The starting design is a 122-residue nanobody set against the molybdopterin synthase sulfur carrier subunit from Arabidopsis, with all three CDR loops touching it.

Target: MDKEVTKIESDDTSSVEIKVLLFARARELTGVPDLTLKMPSGSTTQKCLDELVLKFPSLEEVRSCVVLALNEEYTTDSAIVQHRDELAIIPPISGG

Starting nanobody: QVQLVESGGGLVQPGGSLRLSCAASGFTSSFHGMGWYRQAPGKQRELVARFLAEYYIKYADSVKGRFTISGDNAKNTVYLQMNSLKPEDTAVYYCNAVTGRGGGIGIKNNYWGQGTQVTVSS

In CDR1, H32 rests on target V67, I90 and P92. CDR2 lays Y56 against target L21, F23 and A88 and pairs K58 with target E73, while glycine-rich CDR3 forms backbone hydrogen bonds with target S64 and V66. Residues belong to the nanobody unless marked as the target's.

Every binding outcome here is computed from predicted structures, with nothing measured.

## Step 1: F31I+I105G

Problem: Predict the consequence of F31I+I105G for target engagement.

Solution: Probably stronger engagement. Where F31 only grazed target I93, I31 packs against it and makes a backbone hydrogen bond. G105 gives up isoleucine's packing around target L49 and L68, while H32, R50 and Y56 gain hydrogen bonds to the target backbone. Better seating of CDR1 and CDR2 may outweigh the lost packing. Both mutations carry forward as the current lead.

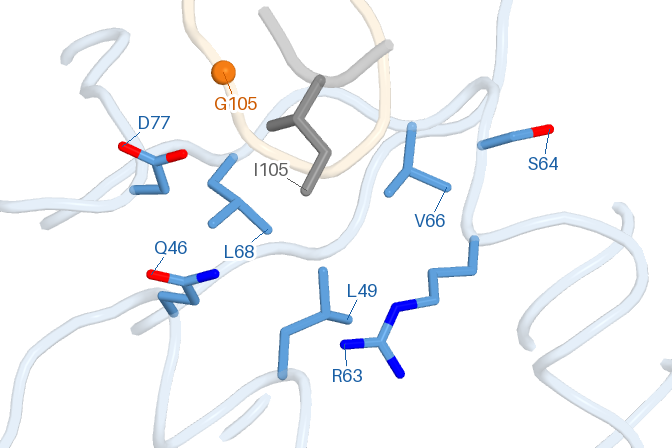
I105G near target L49, L68 and D77, with the old side chain gray, the new orange and target residues blue. Throughout, dashed lines are the polar contacts of just the one model drawn; the description keeps to bonds found in a majority of the models.

## Step 2: H32F+G33F

Problem: True or false: H32F+G33F binds less tightly than the current lead.

Solution: True, it is predicted to bind less tightly. F33 reaches target V67, Y74 and I90, but F32 loses histidine's packing and its hydrogen bond to the backbone of target C65. A phenyl ring cannot make that bond, which may explain the drop.

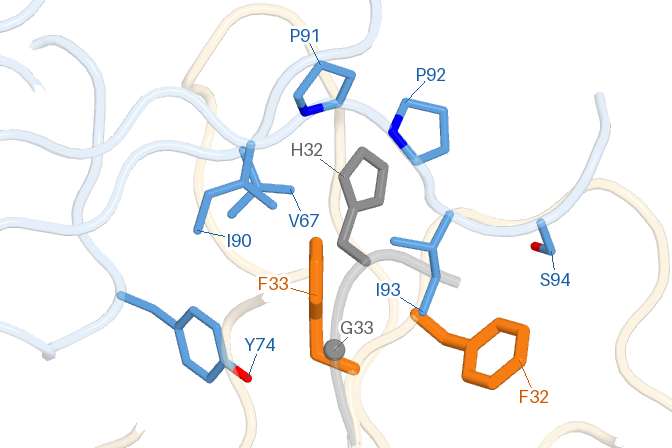
H32F+G33F beside target V67, Y74, I90 and P92.

## Step 3: I31V+G103R

Problem: Is I31V+G103R a gain or a loss for binding, in your view?

Solution: Seemingly neither; the prediction is a wash. The shorter V31 keeps its backbone bond to target I93 but loses the packing. R103 retains backbone bonds to target R63 and V66 and leans on target S64, though it brings like charges together near target R63. The current lead stays.

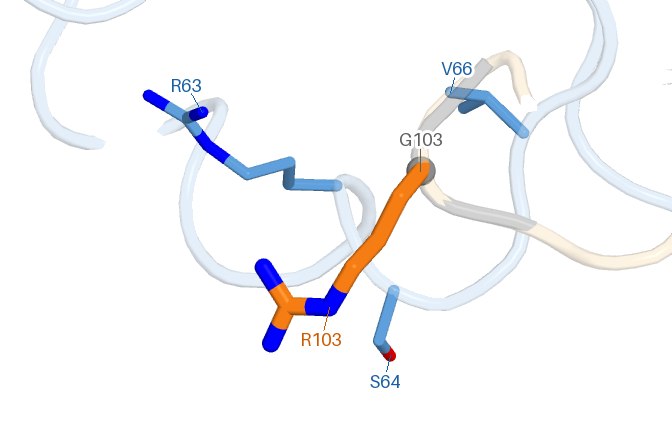
G103R with target R63, S64 and V66.

## Step 4: I57P+G106F

Problem: Tell me whether I57P+G106F gains or loses affinity.

Solution: It loses a great deal of predicted affinity, and the nanobody cannot be placed reliably. Neither original residue made much contact. Proline may distort the backbone between Y56 and K58, or phenylalanine may crowd CDR3, but the contacts cannot tell us.

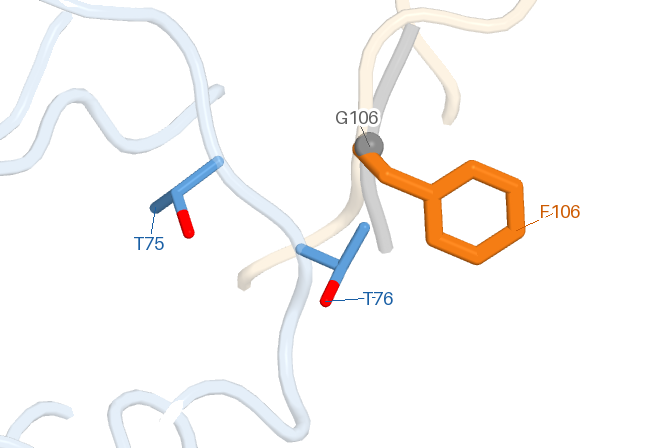
G106F near target T75 and T76.

## Step 5: I31L+Y56F

Problem: What does I31L+Y56F do to target engagement?

Solution: It probably weakens it. Without tyrosine's hydroxyl, F56 loses the hydrogen bond to the backbone of target E72 and the contact with target L21. L31 also stops packing on target I93, so either mutation could be responsible.

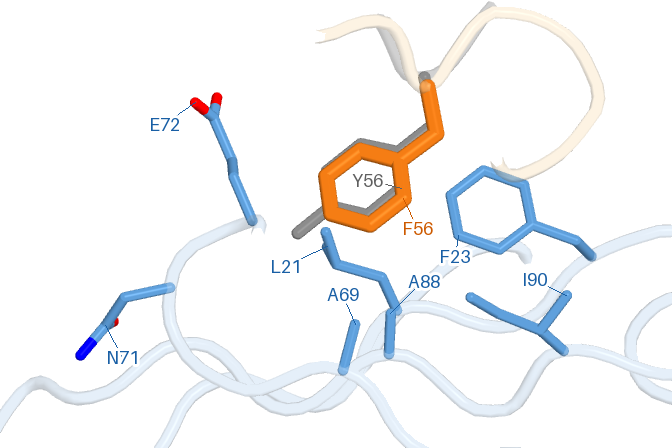
Y56F among target L21, F23, E72 and A88.

## Step 6: H32F+G103V

Problem: True or false: H32F+G103V holds the target less tightly than the current lead.

Solution: True, weaker binding is predicted. This time F32 stays against target V67 and P92, yet the bond to target C65 disappears again. V103 finds target L49 and L68 but drops backbone bonds to target R63 and S64. Hydrophobic contact seems a poor trade for these hydrogen bonds.

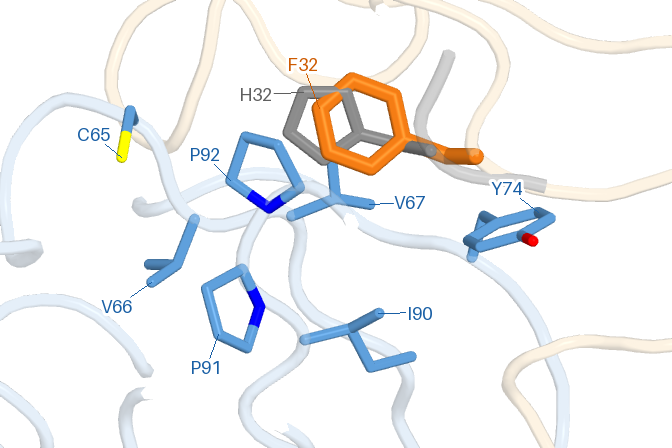
H32F alongside target C65, V67, P91 and P92.

## Step 7: K58S+G100L

Problem: Would you call K58S+G100L a gain or a loss?

Solution: Seemingly a large loss in modelled binding. S58 hydrogen-bonds to target E72 but lacks the charge for lysine's salt bridge with target E73. L100 adds contact with target V67 and Y74 while CDR1 loses contacts with target P92 and I93, suggesting that the bulk displaces that loop.

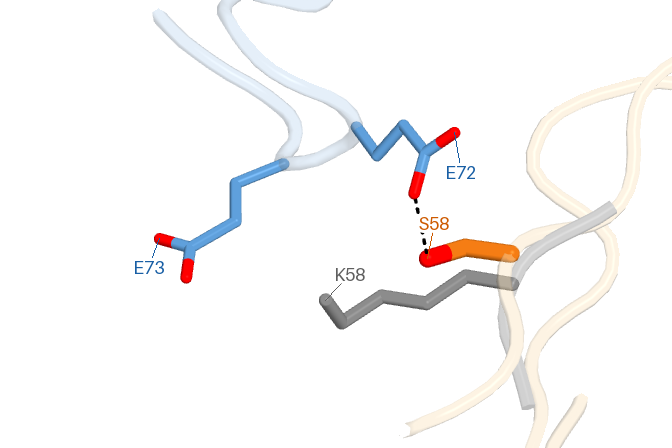
K58S facing target E72 and E73.

## Step 8: G102D+G103N

Problem: Does G102D+G103N gain or lose affinity?

Solution: It is expected to lose affinity. D102 remains peripheral, and N103 gives up glycine's backbone bonds to target R63, S64 and V66. Pairing shifts along to G104 and G105, perhaps because the previous arrangement needs glycine's flexibility.

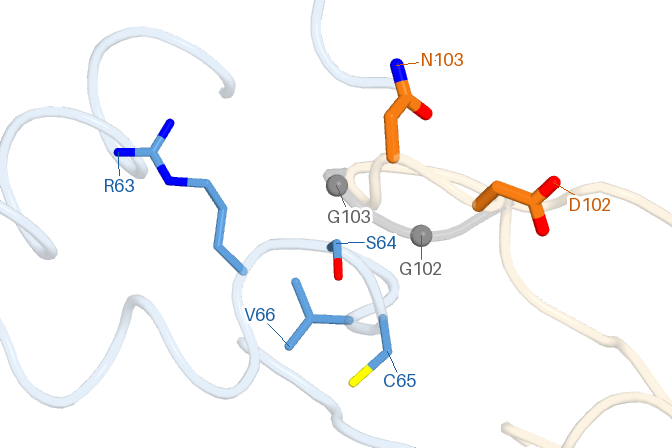
G102D+G103N beside target R63 through V66.

## Step 9: S30G+G105I

Problem: Predict how S30G+G105I affects engagement.

Solution: Probably weaker engagement. Restoring I105 recovers packing on target L49, L68 and D77, but G103 loses its backbone bonds to target R63 and S64. G30 also surrenders serine's packing on target P92, so the reversal alone cannot be blamed.

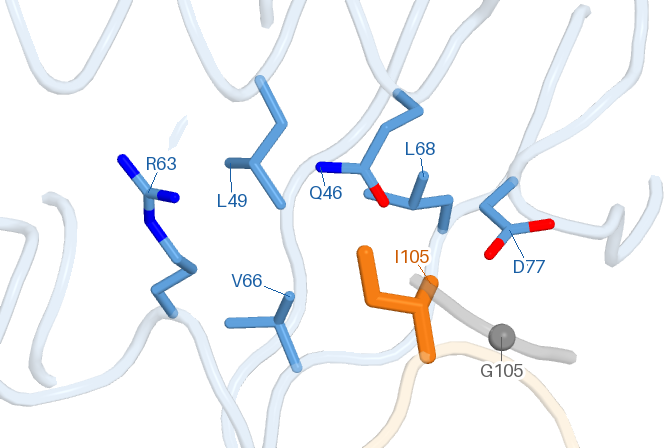
G105I near target L49, L68 and D77.

## Step 10: G100F+I107L

Problem: True or false: G100F+I107L binds less tightly than the current lead.

Solution: True, according to the prediction. F100 settles on target V67 and Y74, while L107 lets go of that tyrosine. As with leucine at position 100, CDR1 loses contacts with target P92 and I93, another hint that bulk here unsettles it.

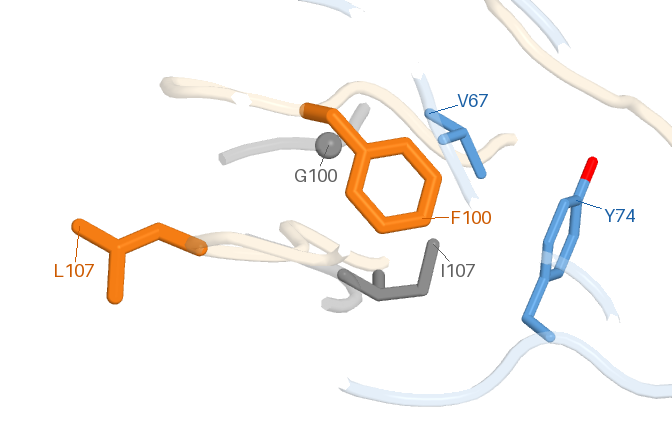
G100F+I107L with target V67 and Y74.

## Step 11: S30T+A53L

Problem: In your view, is S30T+A53L a gain or a loss?

Solution: Seemingly a large loss, with no convincing binding pose predicted. In the current lead, S30 touches target P92 and A53 sits against target F23. Leucine may be too big for alanine's space, although without a pose that remains a guess.

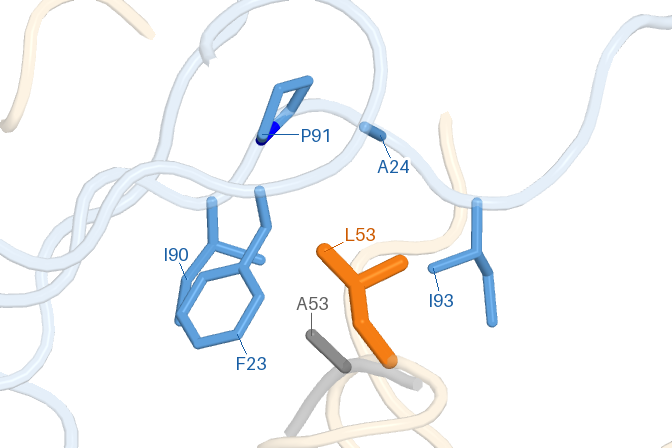
A53L near target F23 and I90.

## Step 12: T28I+H32N

Problem: Tell me whether T28I+H32N gains or loses affinity.

Solution: It gains a great deal of predicted affinity. N32 keeps histidine's packing and its bond to target C65, and its compact amide adds a hydrogen bond to the backbone of target I90. CDR3 gains backbone bonds to target S64 and L68, and R101 meets target C65, though S30 and I31 lose packing. I28 has no stable contact, making N32 the likelier contributor, but neither is tested alone. Both join the current lead.

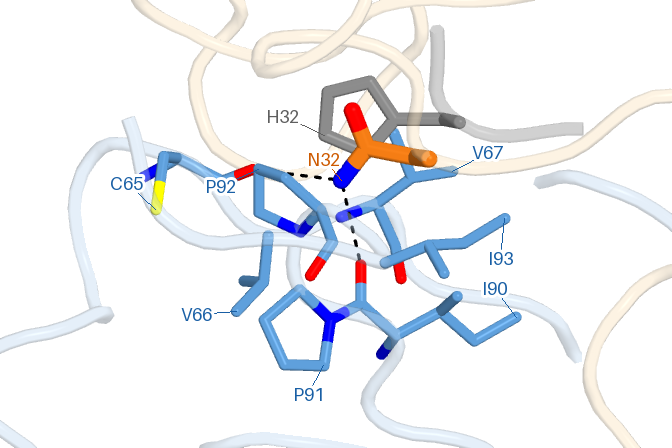
H32N among target C65, V67, I90 and P92.

## Step 13: E54L+G102T

Problem: Predict the effect of E54L+G102T on engagement.

Solution: Probably much weaker engagement. Position 54 only brushes target F23 either way. T102 loses glycine's backbone bond to target S64, which passes to G103 and G104, and G105 releases target L68. A branched side chain may force CDR3 into a poorer alignment.

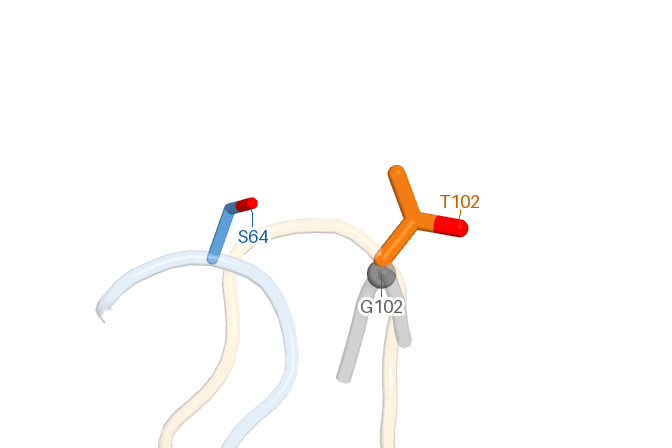
G102T beside target S64.

## Step 14: L52I+I107L

Problem: True or false: L52I+I107L binds more weakly than the current lead.

Solution: True, computed binding is weaker. I52 keeps target Y74 and I90 but loses target E72, and L107 moves from target Y74 to target T76 and D77. The Y56 bond to target E86 also goes. With hydrophobicity nearly unchanged, side-chain shape appears to matter.

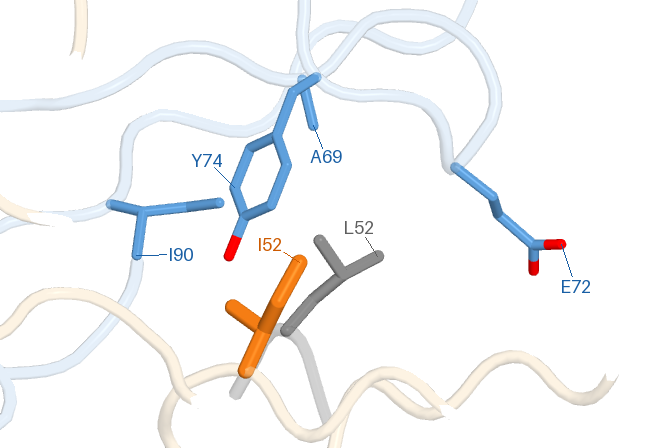
L52I with target E72, Y74 and I90.

## Step 15: Y56I+R101Y

Problem: Would you judge Y56I+R101Y a gain or a loss?

Solution: Seemingly a large loss in predicted binding. Lacking tyrosine's reach and hydroxyl, I56 loses packing on target L21 and A88 and the hydrogen bond to target E86. Y101 merely skims target C65, where arginine had packed. Both changes may contribute.

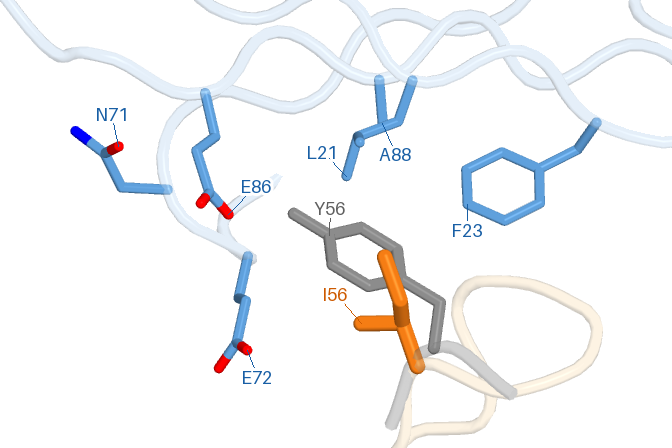
Y56I among target L21, F23, E86 and A88.

## Step 16: A53V+G102R

Problem: Does A53V+G102R gain or lose affinity?

Solution: Predicted affinity falls sharply. V53 still meets target F23, but nearby Y56 loses its bond to target E86. R102 gives up the backbone bond to target S64, as threonine did. A new salt bridge from R101 to target D77 apparently cannot compensate.

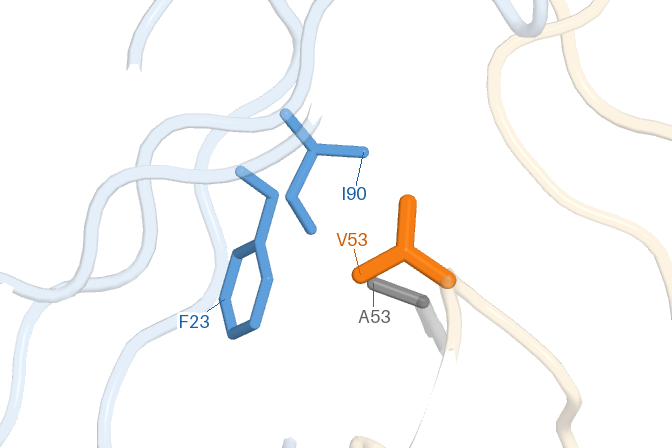
A53V beside target F23 and I90.

## What this target wants

The best design comes from step 12. It carries T28I+F31I+H32N+I105G and is predicted, with a confident interface, to bind far better than the start.

Final nanobody: QVQLVESGGGLVQPGGSLRLSCAASGFISSINGMGWYRQAPGKQRELVARFLAEYYIKYADSVKGRFTISGDNAKNTVYLQMNSLKPEDTAVYYCNAVTGRGGGGGIKNNYWGQGTQVTVSS

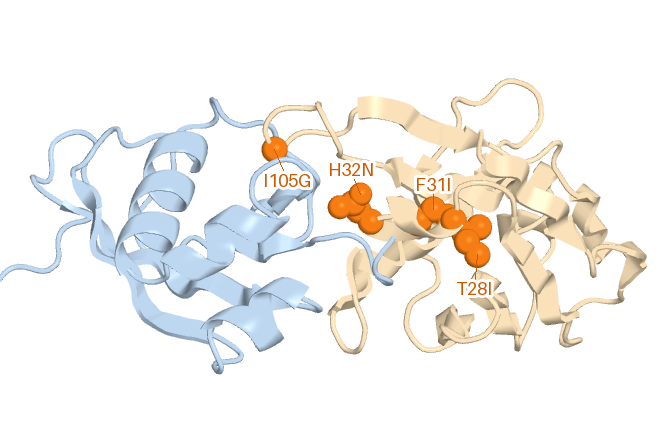
The final complex, with the target pale blue, the binder pale orange and side chains changed from the start as orange spheres.

The predictions favor hydrogen bonds to the target's backbone: a compact polar N32 for target C65 and I90, the backbone of I31 for target I93, and glycines at 102 and 105 for target S64 and L68.

In CDR2, they favor tyrosine's ring and hydroxyl at 56, leucine at 52 against target Y74 and I90, a small alanine at 53, and a positive K58 beside target E73. From CDR3, I107 adds hydrophobic packing on target Y74.

Because the mutations come in pairs, these preferences are inferences. They argue against phenylalanine at 32, extra bulk at 53, 100 or 102, and hydrophobic contacts that come at the expense of backbone pairing.